# Tuning a minibinder against a YCII-related domain-containing protein

The target is a YCII-related domain-containing protein from Enterobacterales.

Target sequence, possibly one domain of the protein: MLHAITLEYAGTKHELEKYIDAHKKWLAENIKQGRVVFAGPLEDGTGGFILAHGTESAAVVEMLSDDPFVHQGLVRVEIKTIEPAICSGHFYAGWAGEAKSL

Starting binder sequence: SKKSITAEDVEKIAKQFGFKVEKGKEEEINPELVKKYGIPIYIPSYGLLVYAKSELNVELVIKQLERIIEEAKEEEEIKVKEAKELIEIFEKAL

Modelled complex:
């Protein structure tokens, strides 16, 4: 399963700046542990996007609840869970589940 | 410093995790919101109807409530009791 996560800013700039370094450290650790595939800022500046990988909802819930932005109520969280069906041959097979590579 | 979880607090937490929130009684569950969001949850102690898109969103609220319990001070026993009651309500929706 892949989880498409949007974090929309809900806190003030000052509040977000207070926790931004902790948020980045949280993100880096989850990338290193293989729970996050990639992340980046939204082009419109309203927040960030995270693509997470995992089979169990409990692991994704725990990961998100540990984000300083989520914990402090500074973001709104939107999640879409995806069962990969088809993927590029350039997409790492470990994230693709049972998807057919084209 | 807050010794209780208010209806406003519950609304704020639910909205953070993508719930639609309305005031009302259980018989006032909106069929169009159930169709759009999928999971209606009635919270009788607060007179709230909350609508979640998925069980994952419900689990996130439960986790936030668990953190309220973990971080509560000794003099905040009412807050802990209220958080535990809310967790039971949300868990029934899973």
């Amino acid at each position: 399963m892949l989880h498409a996560i949007t974090l929309e800013y809900a806190g003030t700039k000052h509040e977000l700046e207070k926790y931004i370094d902790a948020h980045k450290k949280w993100l880096a650790e989850n990338i290193k542990q293989g729970r996050v595939v990639f992340a980046g800022p939204l082009e419109d500046g309203t927040g960030g996007f995270i693509l997470a990988h995992g089979t169990e909802s409990a692991a994704v819930v725990e990961m998100l609840s540990d984000d300083p932005f989520v914990h402090q109520g500074l973001v709104r969280v939107e999640i879409k869970t995806i069962e990969p069906a088809i993927c590029s041959g350039h997409f790492y097979a470990g994230w693709a589940g049972e998807a057919k590579s084209l | 410093s807050k010794k209780s979880i208010t209806a406003e607090d519950v609304e704020k937490i639910a909205k953070q995790f993508g719930f639609k929130v309305e005031k009302g009684k259980e018989e006032e569950i909106n069929p169009e919101l159930v169709k759009k969001y999928g999971i209606p949850i009635y919270i009788p102690s607060y007179g709230l109807l909350v609508y979640a898109k998925s069980e994952l969103n419900v689990e996130l609220v439960i986790k936030q409530l668990e953190r309220i319990i973990e971080e509560a001070k000794e003099e905040e026993e009412i807050k802990v009791k209220e958080a535990k009651e809310l967790i039971e309500i949300f868990e029934k929706a899973l």

Every structure and binding outcome here is computed, not measured.

## Helix 3 and its partner, helix 1

Round 1 makes R67G in the binder's helix 3. Arg67 forms a salt bridge with the target's Asp66 and rests against its His71. Modelled against the target, the variant shows essentially no change in affinity, so the starting design remains the running best. Gly67 makes no lasting contact, which suggests that the salt bridge is worth little, as is common for charge pairs exposed to water.

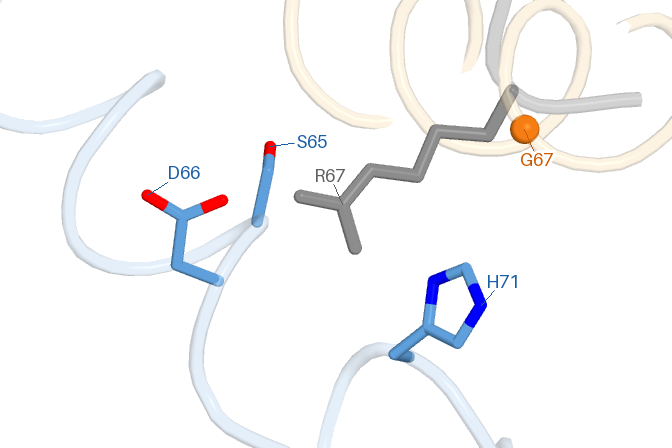
R67G, with the old side chain in gray, the new residue in orange and the target's Ser65, Asp66 and His71 in blue. The close-ups each come from a single predicted structure, whose polar contacts are dashed; the text follows the consensus of the predictions, so the two can differ.

Round 2 pairs Q16I in helix 1 with E59F in helix 3. Gln16 hydrogen-bonds to the target's backbone at Val70 and shares a main-chain bond with its Val77, while Glu59 bonds to the target's Ser57 and touches its Val61. In the prediction, the pair seems strongly unfavorable to binding and is dropped. Ile16 keeps the main-chain bond and meets the target's Gly73, while Phe59 only grazes Val61. Losing side-chain hydrogen bonds may be the cost, but neither mutation can be blamed alone.

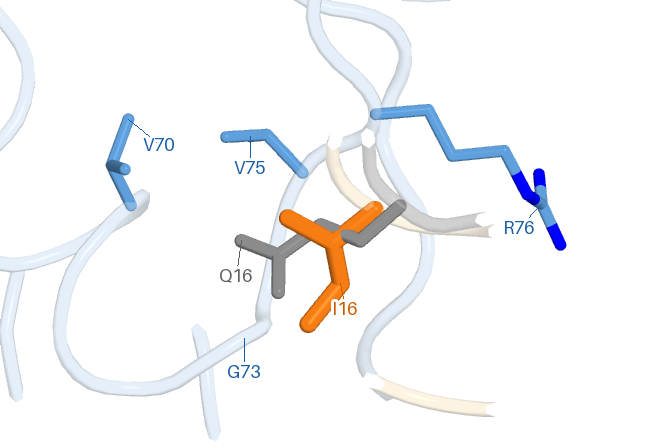
Q16I beside the target's Val70, Gly73, Val75 and Arg76.

Round 3 tries R67Y, again replacing the arginine that contacts the target's Asp66 and His71. I'd call it a predicted winner for binding, and it becomes the running best. Tyr67 lies against His71 without the salt bridge. Elsewhere, the binder's Glu59 and Lys63 lose contact with the target's Ser57 and Val61, respectively. A rigid aromatic ring plausibly suits the histidine well enough to outweigh these losses.

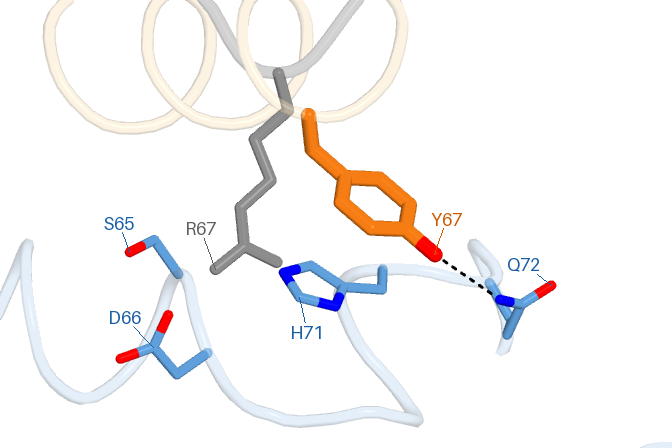
R67Y beside the target's Ser65, Asp66, His71 and Gln72.

Round 4 makes Y67Q, exchanging the ring on the target's His71 for a flexible amide. With it in place, the modelled binder appears to underperform the running best, so Tyr67 stays. Gln67 still touches His71 and adds a hydrogen bond to the target's backbone at Ser65, which apparently cannot make up for the ring.

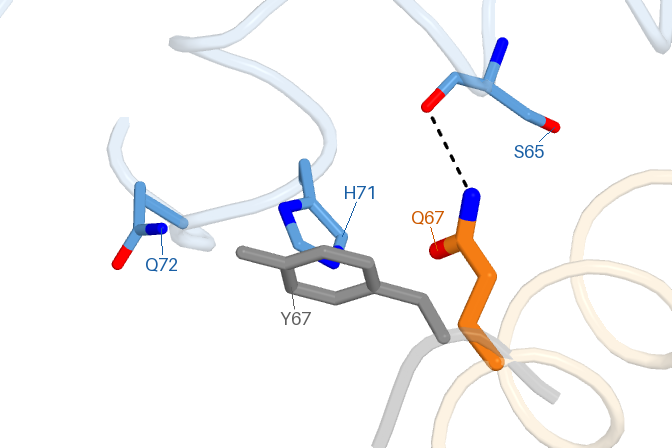
Y67Q near the target's Ser65, His71 and Gln72.

Round 5 moves one helical turn back with Q64M. Gln64 leans on the target's His71 and hydrogen-bonds to its backbone. The mutation is predicted to yield a looser binder and is not kept. Met64 settles against the target's Ser65 and Val70 instead. Although the binder's Gln16 and Tyr67 gain hydrogen bonds, methionine's side chain cannot reproduce the one to His71, which probably matters more.

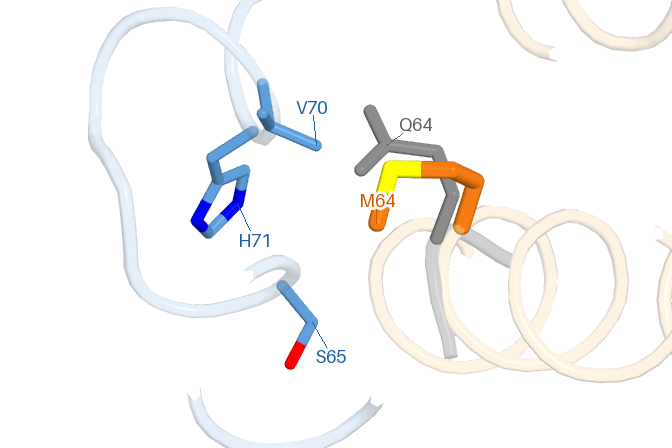
Q64M near the target's Ser65, Val70 and His71.

## Helix 1 at the target's strand

Round 6 shortens a side chain with Q16N. Gln16 bonds to the target's backbone at Val70 and, through its own main chain, at Val77. The variant shows a computed gain in affinity and joins Tyr67 in the running best. Asn16 keeps the Val77 bond, directs its amide to the backbone of the target's Gly73 and lies against its Arg76. The shorter amide likely fits this junction of loop and strand better, with less flexibility to lose on binding.

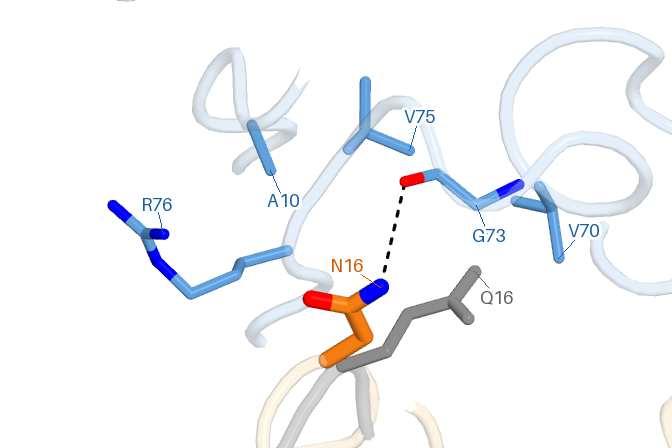
Q16N among the target's Ala10, Val70, Gly73, Val75 and Arg76.

Round 7 tests N16K, putting a long, charged side chain where Asn16 meets the target's Gly73, Arg76 and Val77. As modelled, it seems highly unfavorable to binding, and Asn16 stays. The binder docks differently: Lys16 now touches the target's Glu62 and Ser65, forms a salt bridge with its Asp66 and makes a backbone hydrogen bond to its His71. Lysine may fit the original site poorly, and new contacts in another pose need not compensate.

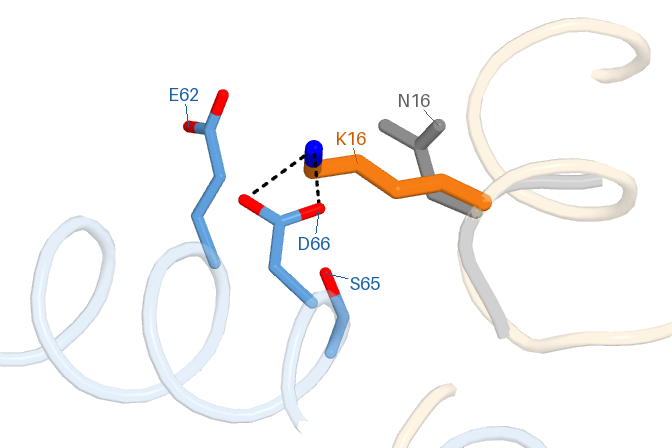
N16K, with the old binder laid onto the new pose, near the target's Glu62, Ser65 and Asp66.

Round 8 adds a hydroxyl with F17Y. Phe17 nestles against the target's Val70 and Val77. On the prediction, I'd call this a heavy loser for binding, and Phe17 is retained. Tyr17 touches the same valines, but contacts shift elsewhere. The binder's Asn16 leaves the target's Arg76, and the binder's Tyr67 switches its hydrogen bond from the target's Gln72 to Asp66. A polar hydroxyl is probably costly to accommodate in this greasy patch.

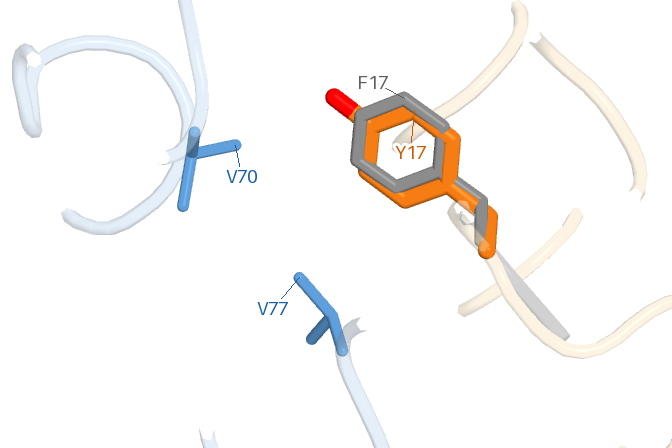
F17Y against the target's Val70 and Val77.

## The helical face and its surroundings

Round 9 combines N16I with L60Y. Asn16 contacts the target's Gly73, Arg76 and Val77, and Leu60 sits on the target's Val61. With both mutations in place, the binder is predicted to fall far short of the running best, and neither is kept. No reliable bound arrangement emerges, so contacts cannot tell us whether the lost amide, the added bulk or both are responsible.

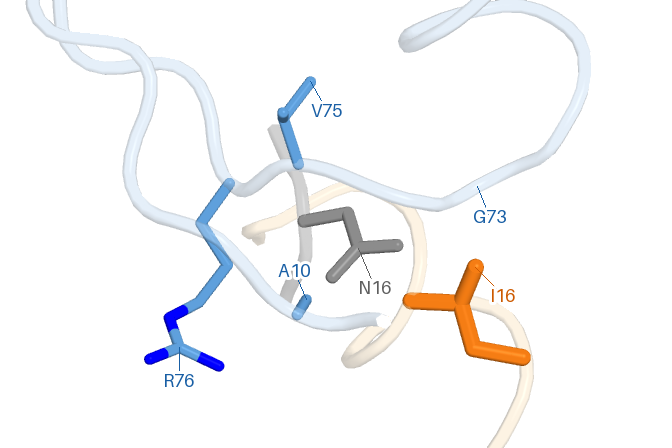
N16I, with the variant laid onto the earlier design's pose, near the target's Ala10, Gly73, Val75 and Arg76.

Round 10 makes I5L in a binder loop and V61A in helix 3. Neither the binder's Ile5 nor its own Val61 consistently touches the target. Together the mutations yield a looser binder in the model and are discarded. The new residues also lack steady contacts, yet the interface shifts, with the binder's Leu56 moving from the target's Val61 to Ser57, for example. Altered packing within the binder is one possible cause.

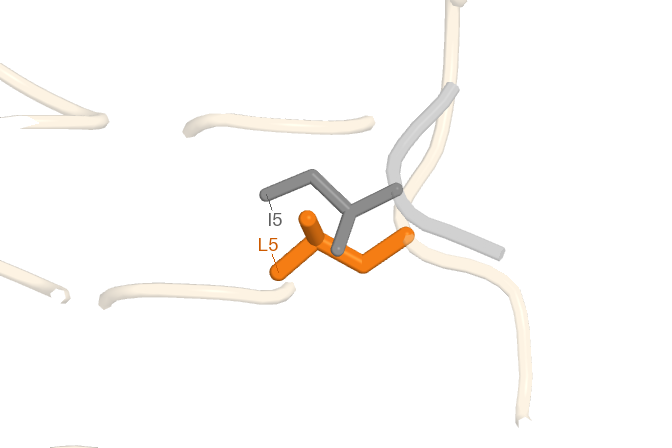
I5L, with no target residue close enough to be drawn.

Round 11 tries Y67M. In the running best, Tyr67 rests on the target's His71 and now also hydrogen-bonds to its Gln72. The variant shows a predicted loss in affinity, so tyrosine remains. Met67 touches the target's Ser65 and His71 but makes no bond to Gln72. Hydrophobic contact alone appears insufficient here.

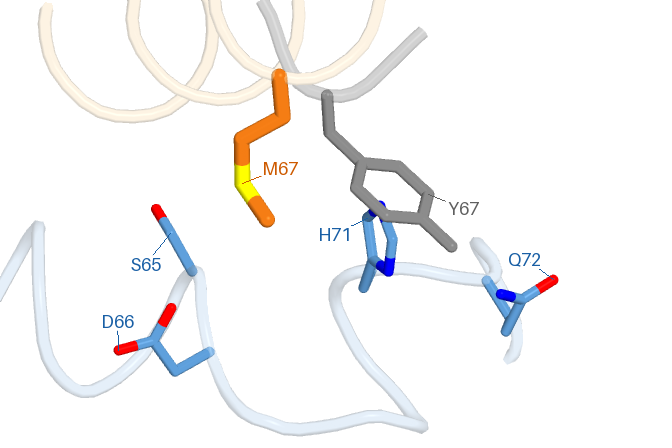
Y67M near the target's Ser65, Asp66, His71 and Gln72.

Round 12 places G18P in the loop after helix 1, where Gly18 just brushes the target's Val77. The mutation seems very unfavorable to modelled binding and is set aside. The binder's placement becomes too uncertain to read contacts from. Glycine allows backbone angles that proline forbids, so the turn beside the binder's Asn16 and Phe17 may be distorted.

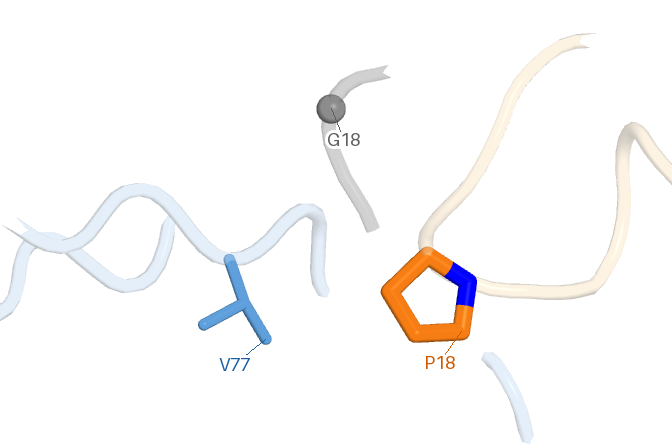
G18P, with the variant laid onto the earlier design's pose, near the target's Val77.

Round 13 joins L60F and Y67K. Leu60 contacts the target's Val61, while Tyr67 engages the target's His71 and Gln72. I'd call the pair a predicted loser for binding by a wide margin, and the running best stands. Again there is no dependable pose to inspect. Crowding at position 60 and losing the ring at 67 are both plausible causes, but this round cannot separate them.

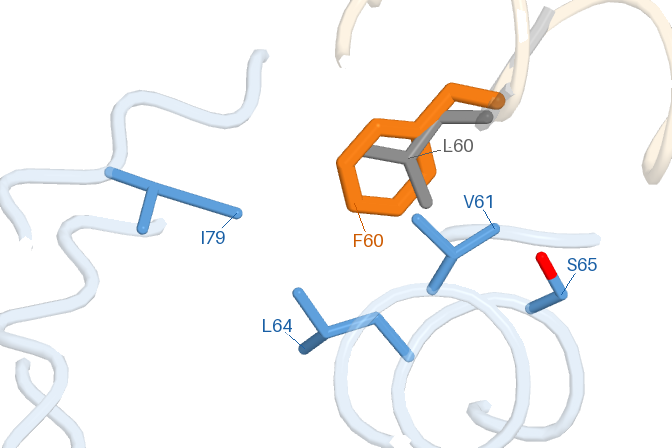
L60F near the target's Val61, Leu64, Ser65 and Ile79.

Round 14 makes E75D in a binder loop and I78T in helix 4. Neither original residue has a persistent target contact. With both mutations in place, the binder is predicted to outbind the running best, and both carry forward. Asp75 and Thr78 make no steady contact either, so the interface does not explain the gain, and neither can be credited alone.

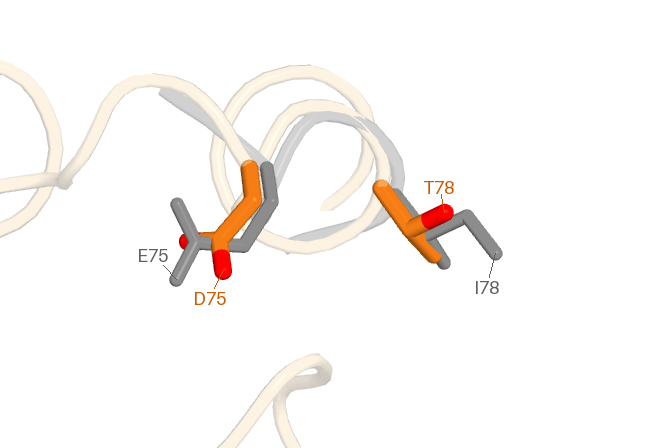
E75D and I78T, with no target residue close enough to be drawn.

## Around the target's His71 and Arg76

Round 15 restores the starting residue with Y67R, replacing the tyrosine that meets the target's His71 and Gln72. This is computed to yield a much looser binder, so Tyr67 stays. Arg67 touches His71, regains the salt bridge to the target's Asp66 and bonds to its backbone at Ser65. The binder's Glu71 also bonds to His71, while its Asn16 slips off the target's Arg76. As in round 3, the ring seems worth more than arginine's polar contacts.

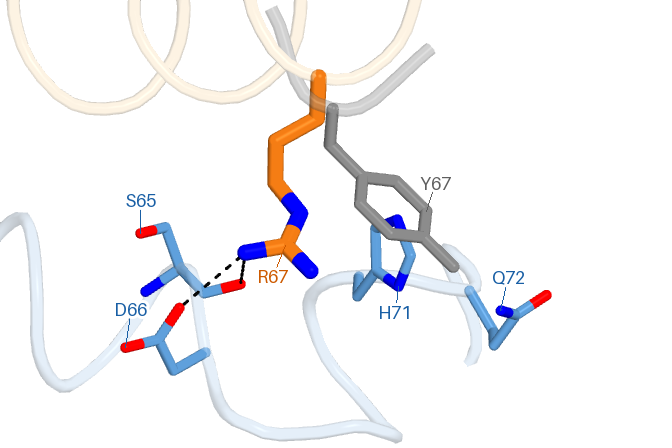
Y67R beside the target's Ser65, Asp66, His71 and Gln72.

Round 16 introduces K15W in helix 1, where Lys15 makes only glancing contact with the target's Arg76. Modelled against the target, the variant loses affinity and is not kept. Trp15 presses against Arg76 and makes a backbone hydrogen bond to it, but the binder's Asn16 loses its own contact there. The large ring may displace a more useful interaction.

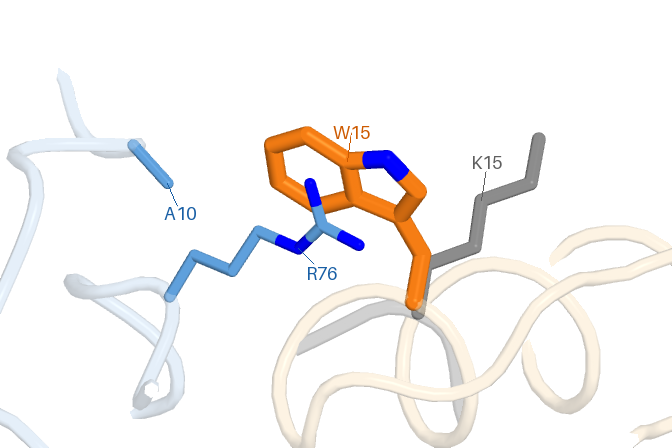
K15W near the target's Ala10 and Arg76.

Round 17 tests Q64R at the glutamine that touches the target's His71 and bonds to its backbone. In the prediction, it seems strongly unfavorable to binding, and Gln64 stays. Arg64 keeps a hydrogen bond to that backbone but no longer lies against the histidine. Taken with Q64M, this suggests that the position needs both a hydrogen-bonding group and a close fit.

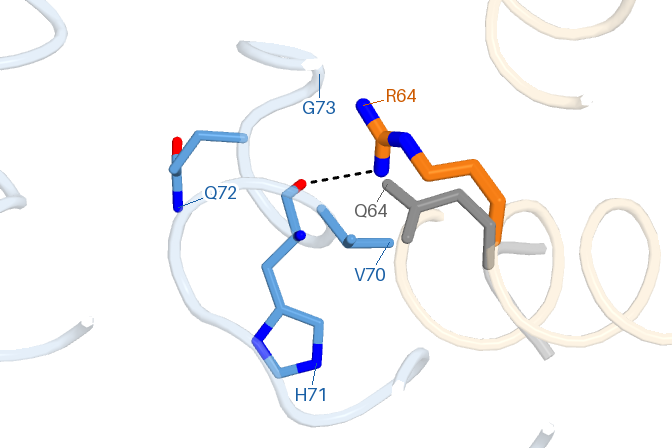
Q64R among the target's Val70, His71, Gln72 and Gly73.

## The interface as a whole

The best design comes from round 14. It carries Q16N, R67Y, E75D and I78T, and is predicted to bind far better than the start, with a confidently modelled interface.

Final binder sequence: SKKSITAEDVEKIAKNFGFKVEKGKEEEINPELVKKYGIPIYIPSYGLLVYAKSELNVELVIKQLEYIIEEAKEDEETKVKEAKELIEIFEKAL

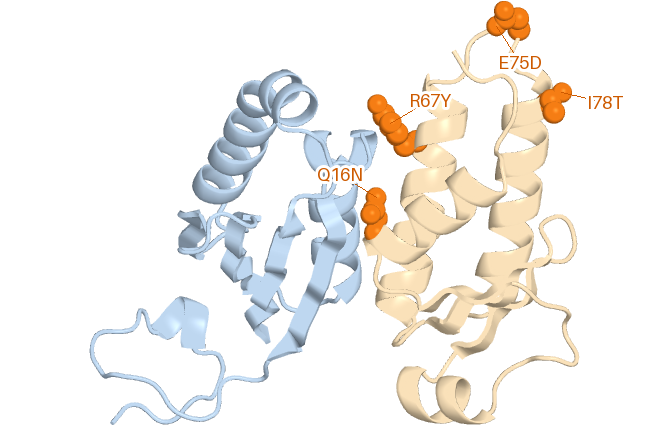
The final complex, with the target in pale blue, the binder in pale orange and side chains that differ from the start as orange spheres.

On helix 1, the predictions favor a short amide at position 16, bonding to the target's backbone at Gly73 while the main chain pairs with its Val77. Next to it, they favor phenylalanine over tyrosine at 17, against the target's Val70 and Val77, and glycine over proline at 18. The binder's Lys12 also bonds to the Gly73 backbone, though no round tests it.

On helix 3, they favor glutamine at 64 and tyrosine at 67, both against the target's His71, with the tyrosine also bonding to its Gln72. The binder's Leu56, Glu59, Leu60 and Lys63 surround the target's Val61, and the leucines extend this nonpolar contact to the target's Ile79 and Leu64. Aromatic replacements at binder positions 59 and 60 fare poorly, though they are tested only alongside other mutations.

The predictions argue against long, positively charged side chains at binder positions 16, 64 and 67, and against tryptophan at 15. Mutations away from the interface can help or hurt. Overall, the models favor well-fitted amides on the target's backbone and well-placed rings over simply adding contacts.